# Binding a UBP-type domain across aromatic rings and acidic loops

How do you cover a surface that is both greasy and charged? Aromatic rings favor being buried, while carboxylates give up their water reluctantly unless they find a polar partner. Our target, a UBP-type domain-containing protein from Actinomycetes, presents the two side by side.

Here is the target: MTTDADWHLSMARPVTPRTPDGCEECLRLGAPWEHLRLCLTCGHVGCCDSSPLRHARAHAASLGHPLVASLEPGEDWRWCYMHESFV

And here is our starting design, a 94-residue minibinder: GPLDTSSLAPDASKPDIAVWLWNRLRALGVSRREVRIIARTVQLIVRAKARLGRRRYRRERRRLLREARRRLSRRAFRLAVEAVRVVLAFLARQ

Computed backbone of the complex, before any changes:
């Protein structure tokens, strides 16, 4: 394994973040976000419910991809928007 | 107490509160399994308070805490009781 092997130890995330530097929609719009969520179905990166535009919730609803993880340091939860609970 | 809500924005949403609770309990060494149980217990009690009259709410809260007691270590259960108290107090101030 390379010096970046720490990312490979997280084999519990089968998806790769599509826009690791920010919310995909906010980057396109030039809009701000607070925290980032990773769609565990397709790798979409969207902004959280505390953000003005809440793209992660919108993506979950429109694509039927309800499972997200946090991309914030030290946050090890997964969330289901459909059940409104941690999984 | 160990679950100080001062870091929550005054208008924090219920999901924001849930994430805050997760992070605080994890920092206190509570396992992910027990944090999920605590968070769910808090969520259900909050919903019950919003939907039920006082008598039915108290009965449902007792049932939910009894279930949590069976599933949690003694320390985690004490934190669950504290989490219910502080989250309900926080929501009441909004």

Every structure and binding effect here comes from computation, not from measurement.

The binder's first helix lies across target Trp77, Trp79 and Phe86, with polar contacts to the loops around them. Its second helix runs from target Asp76 past Phe86 to Glu84. Each variant is built on the best design so far, the current lead, and compared with it.

## The two helices and the aromatic strands

We begin with isoleucine in place of the binder's Trp22 and glycine in place of Asn23, and binding is expected to fall sharply relative to the starting design. The variant cannot be placed reliably on the target. Trp22 normally hydrogen-bonds to target Asp76 and rests against Trp77 and Phe86, while Asn23 hydrogen-bonds to Glu75. Neither new side chain can donate such a bond, and glycine may also loosen the helix.

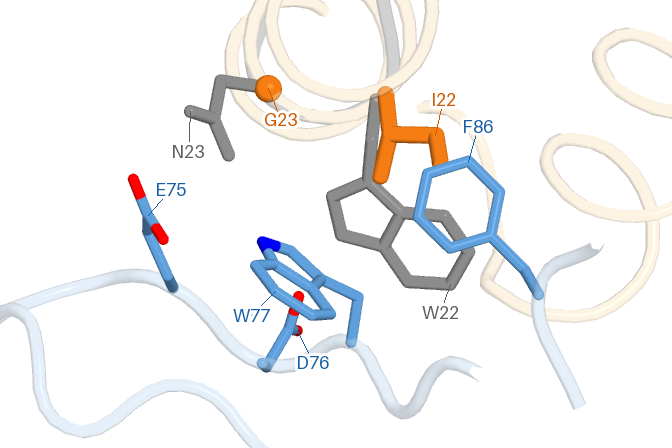
Isoleucine 22 and glycine 23, laid onto the earlier pose near target Glu75, Asp76, Trp77 and Phe86, with old side chains gray, new ones orange and target residues blue. The close-ups each come from a single predicted structure, whose polar contacts are dashed; the text goes by what most predictions agree on, which may be fewer bonds.

Against the starting design, tryptophan in place of the binder's Ala18 with arginine in place of Gln43 likely wins on binding. Tryptophan offers target Trp79 and Phe86 more surface than alanine does. Arginine keeps the hydrogen bond to target Glu84's backbone and also lies against that residue. Elsewhere, binder Arg47 loses its salt bridge to Glu84, and Pro15 meets target Asp49. Either mutation could be responsible, and both enter the current lead.

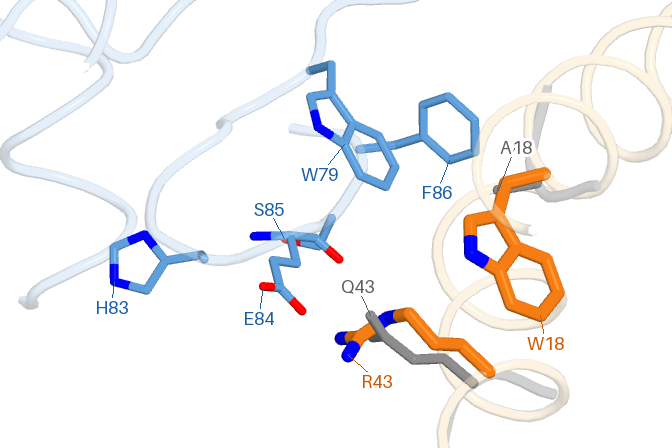
Tryptophan 18 and arginine 43 beside target Trp79, Glu84 and Phe86.

If the binder takes threonine in place of Asn23 and isoleucine in place of Ala39, the complex is predicted to form far less readily. No dependable binding geometry emerges. Threonine may be too short for target Glu75, and isoleucine may crowd target Phe86, which alanine already touches.

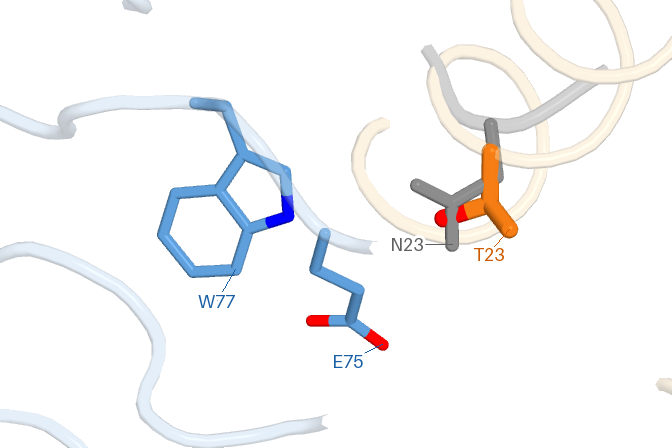
Threonine 23 near target Glu75 and Trp77.

With isoleucine in place of both Asn23 and Ala39 on the binder, binding is expected to drop far below the current lead's. Again the placement is uncertain. Isoleucine cannot hydrogen-bond to target Glu75, but this variant shares its position 39 mutation with the previous one, so we cannot separate the causes.

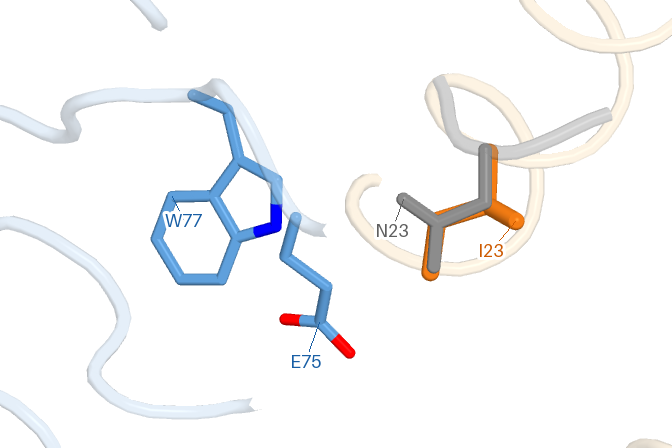
Isoleucine 23 near target Glu75 and Trp77.

Against the current lead, glutamine in place of the binder's Ala39 with glutamate in place of Arg43 likely loses heavily on binding. We get no trustworthy complex to inspect. Plausibly, glutamine is too large beside target Phe86, and glutamate puts a negative charge where arginine had suited target Glu84.

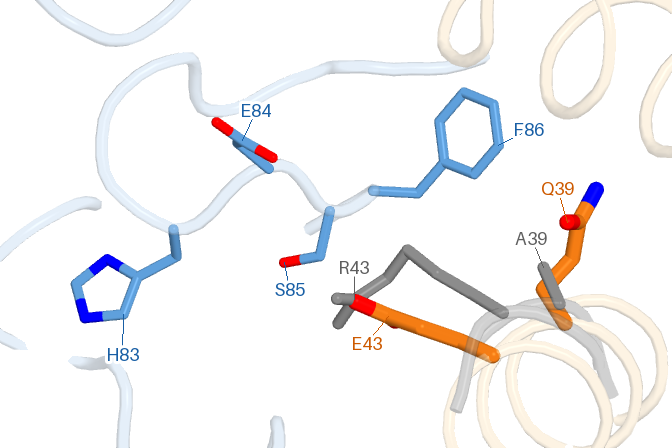
Glutamine 39 and glutamate 43 beside target His83, Glu84, Ser85 and Phe86.

Give the binder tryptophan in place of both Val19 and Asn23, and the modelled complex forms much less readily. Its arrangement is unresolved. Valine already reaches target Trp77, and asparagine reaches Glu75, so two bulky rings one helical turn apart may simply not fit.

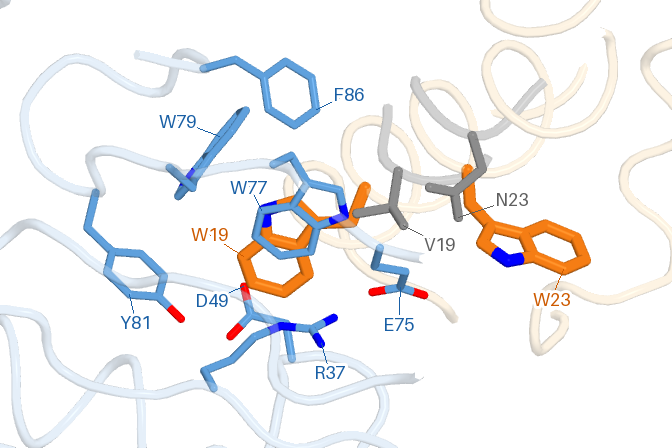
Tryptophans 19 and 23 near target Glu75, Trp77 and Trp79.

With lysine in place of the binder's Ser13 and tyrosine in place of Trp18, binding is expected to decrease. Serine only brushes target Ser50, and lysine only brushes Asp49 and Arg54. Tyrosine retains tryptophan's partners, target Trp79 and Phe86, while binder Pro15 gains contact with Trp79. These contacts do not explain the decline.

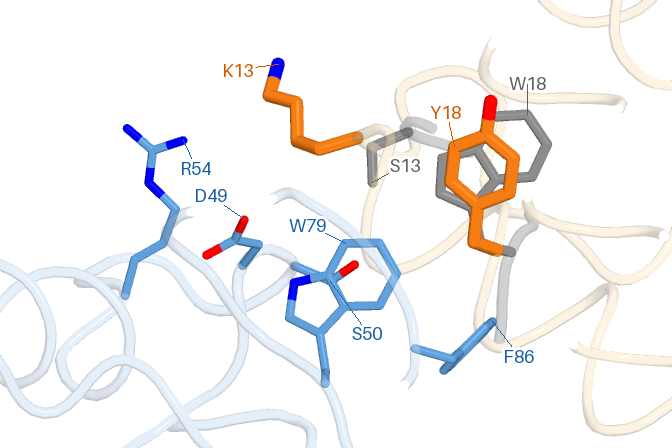
Lysine 13 and tyrosine 18 with target Asp49, Ser50, Arg54, Trp79 and Phe86.

Valine in place of the binder's Ala39, with threonine in place of Arg43, likely loses to the current lead on binding. Valine still touches target Phe86, but threonine appears too short to hold Glu84, and arginine's backbone hydrogen bond disappears. Binder Trp22 also stops resting against target Asp76.

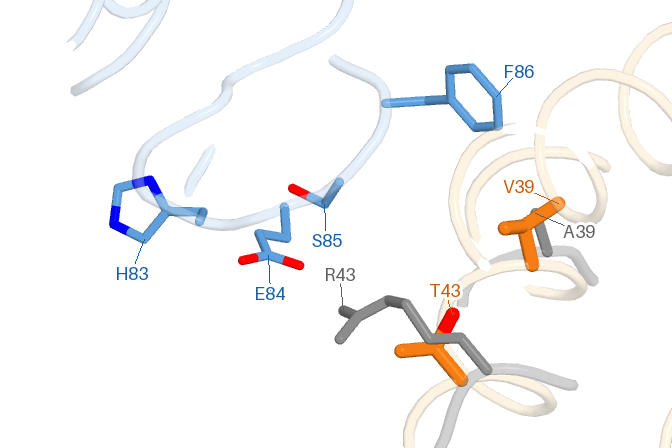
Valine 39 and threonine 43 near target Glu84 and Phe86.

## The acidic loops

If the binder carries glutamine in place of Arg26 and lysine in place of Arg43, the complex is predicted to form far less readily. No convincing placement is found. Lysine preserves the positive charge near target Glu84, whereas neutral glutamine cannot reproduce Arg26's salt bridge to target Asp76. That makes position 26 the likelier suspect.

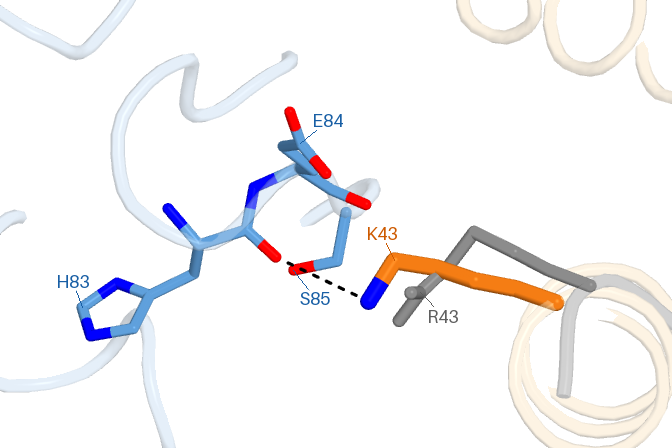
Lysine 43 beside target His83, Glu84 and Ser85.

With leucine in place of both Val19 and Arg32 on the binder, binding is expected to fall steeply. Leucine 19 extends valine's contact with target Trp77 to Trp79 and Phe86, but leucine 32 gives up the salt bridge and merely grazes Asp76. Binder Arg36 also leaves Phe86 and approaches the like charge of target Arg78. The added nonpolar contact apparently cannot pay for these changes.

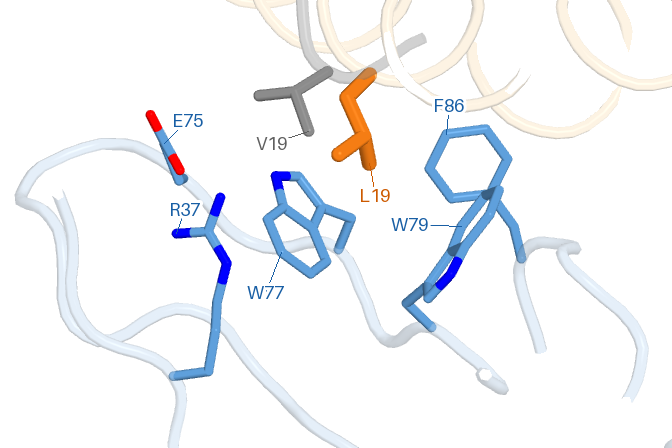
Leucine 19 among target Trp77, Trp79 and Phe86.

Against the current lead, proline in place of the binder's Ser13 with methionine in place of Arg32 likely loses on binding. Proline, like serine, stays at the fringe, skimming target Asp49 and Ser50. Methionine is long but uncharged, so the salt bridge to target Asp76 goes. As in the previous variant, binder Trp22 no longer lies against that aspartate.

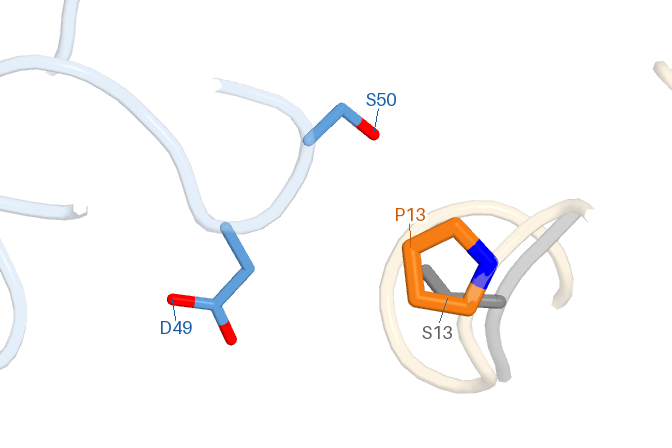
Proline 13 near target Asp49 and Ser50.

If the binder takes histidine in place of Arg32 and tryptophan in place of Arg36, the modelled complex forms less readily. Histidine trades the salt bridge for a hydrogen bond to target Asp76's backbone. Tryptophan, despite its size, makes only glancing contact with target Phe86 and Val87, where arginine fits closely. Binder Arg43 loses its backbone bond too, and Trp22 again loses its packing against Asp76, suggesting that Arg32 helps organize this corner.

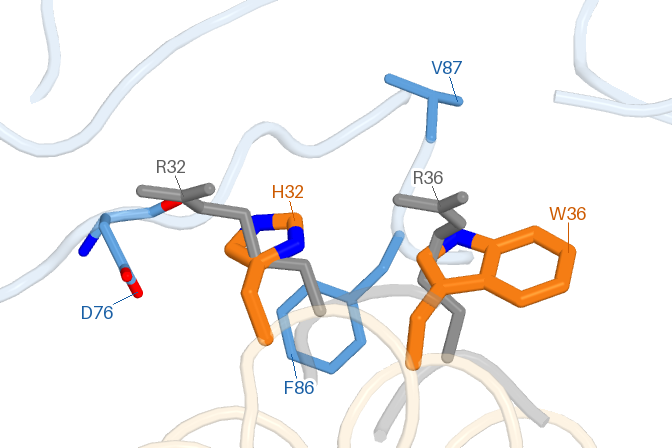
Histidine 32 and tryptophan 36 with target Asp76, Phe86 and Val87.

## The first helix and its surroundings

With methionine in place of the binder's Pro15 and lysine in place of Arg43, binding is expected to rise greatly. Where proline touches target Asp49, flexible, nonpolar methionine reaches Trp77, Trp79 and Tyr81. Lysine keeps the bond to target Glu84's backbone and adds one to His83's. Binder Ser13 now hydrogen-bonds to Asp49, although Asp16 sits near that like charge.

Aromatic packing is an attractive explanation, but methionine is never tested alone. Lysine 43 is evidently acceptable here, which strengthens our earlier suspicion about losing Arg26. Both mutations join the current lead.

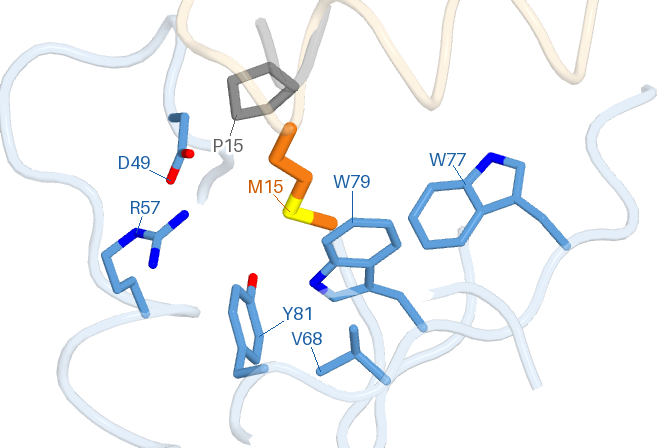
Methionine 15 with target Asp49, Trp77, Trp79 and Tyr81.

Against the current lead, arginine in place of the binder's Lys14 with glutamine in place of Arg71 likely ties on binding. Neither position, on the first and third helices respectively, makes lasting contact with the target before or after. We keep the current lead.

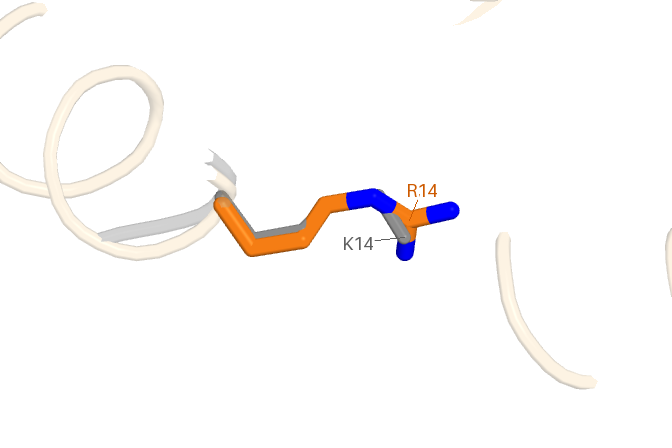
Arginine 14, with no target residue close enough to draw.

Put leucine in place of the binder's Trp22 and tryptophan in place of Asn23, and the complex is predicted to form far less readily. The binder has no well-defined position. Leucine lacks the ring and donor that serve target Asp76, Trp77 and Phe86, and a tryptophan one position along apparently cannot compensate. It may also crowd target Glu75.

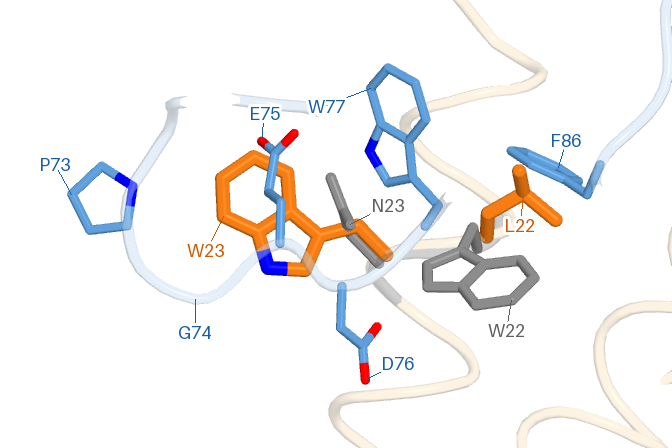
Leucine 22 and tryptophan 23, laid onto the earlier pose near target Glu75, Asp76, Trp77 and Phe86.

With lysine in place of the binder's Ala9 and glutamine in place of Trp18, binding is expected to increase. Lysine reaches from a previously unengaged loop position to form a salt bridge with target Glu34. Glutamine still lies against target Trp79 and Phe86, so that contact does not require an aromatic ring. Both mutations pass into the current lead, and we cannot divide the credit.

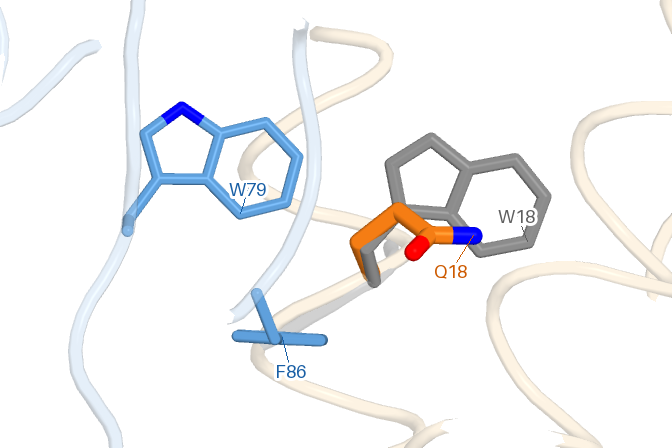
Glutamine 18 beside target Trp79 and Phe86.

Against the current lead, histidine in place of the binder's Asp16 with arginine in place of Val19 likely loses by a wide margin on binding. Histidine removes the like-charge pairing with target Asp49 and keeps the hydrogen bond to Ser50. Arginine keeps contact with target Trp77 and bridges to Glu75, but leaves Phe86 and approaches positively charged Arg37. Binder Ser13 also loses Asp49. Repulsion and crowding may outweigh the gains.

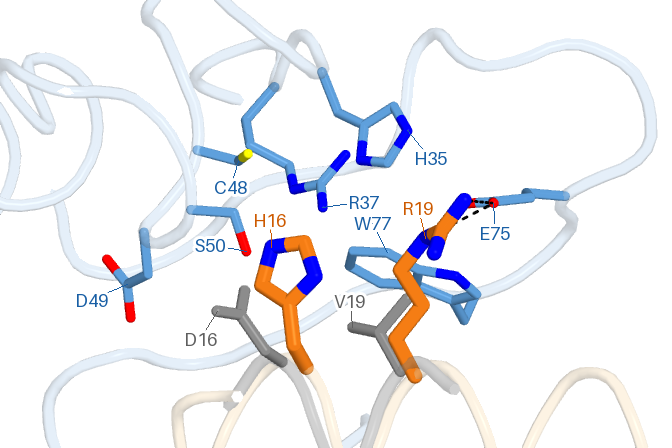
Histidine 16 and arginine 19 near target Arg37, Asp49, Ser50, Glu75 and Trp77.

If the binder takes methionine in place of Lys9 and glutamine in place of Asn23, the complex is predicted to form about as readily. Methionine abandons target Glu34. Glutamine still lies against target Glu75, but hydrogen-bonds to Gly74's backbone instead. The bonds from binder Asp16 to target Ser50 and from Lys43 to Glu84's backbone also lapse. Unless glutamine compensates, the Glu34 salt bridge contributes little. The current lead stands.

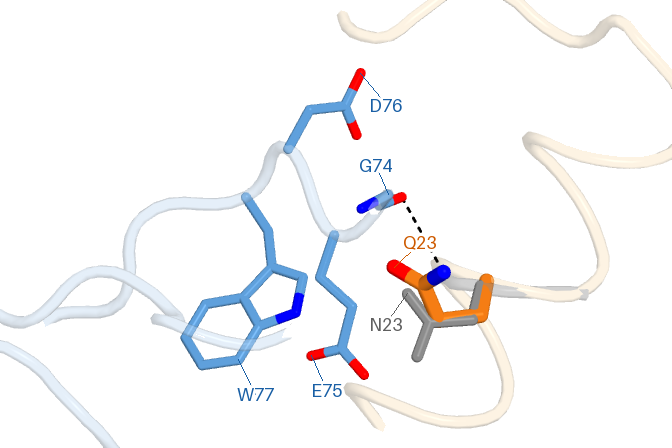
Glutamine 23 beside target Gly74, Glu75, Asp76 and Trp77.

## The whole interface

The best design overall carries lysine in place of Ala9, methionine in place of Pro15, glutamine in place of Ala18 and lysine in place of Gln43. Its interface is modelled with confidence, and it is predicted to bind far better than the starting design.

Here is its sequence: GPLDTSSLKPDASKMDIQVWLWNRLRALGVSRREVRIIARTVKLIVRAKARLGRRRYRRERRRLLREARRRLSRRAFRLAVEAVRVVLAFLARQ

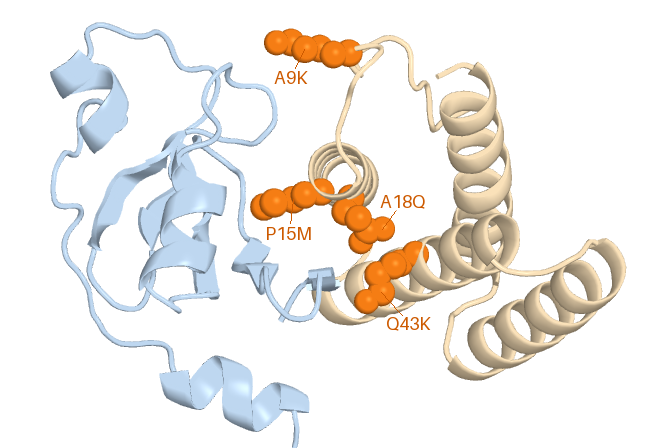
The final complex, with the target pale blue, the binder pale orange and side chains that differ from the start as orange spheres.

So what does this target want? Because the mutations come in pairs, each preference is an inference. Over target Trp77, Trp79, Tyr81 and Phe86, the predictions favor a fitted surface: flexible methionine at binder position 15, compact valine at 19, tryptophan at 22 and small alanine at 39. Glutamine suffices at 18.

Around that surface, they favor arginines at binder positions 26 and 32 for target Asp76, an amide at 23 beside Glu75, and arginine at 36 against Phe86 and Val87. Position 43 suits a long, positive side chain that reaches the backbone around target Glu84. Lysine at 9 can pair with target Glu34, but looks optional.

The predictions disfavor enlarging binder positions 19 or 39, swapping Trp22 for an aliphatic residue, and putting a short or acidic side chain at 43. They also disfavor taking away the positive partners of target Asp76, even in exchange for more nonpolar contact.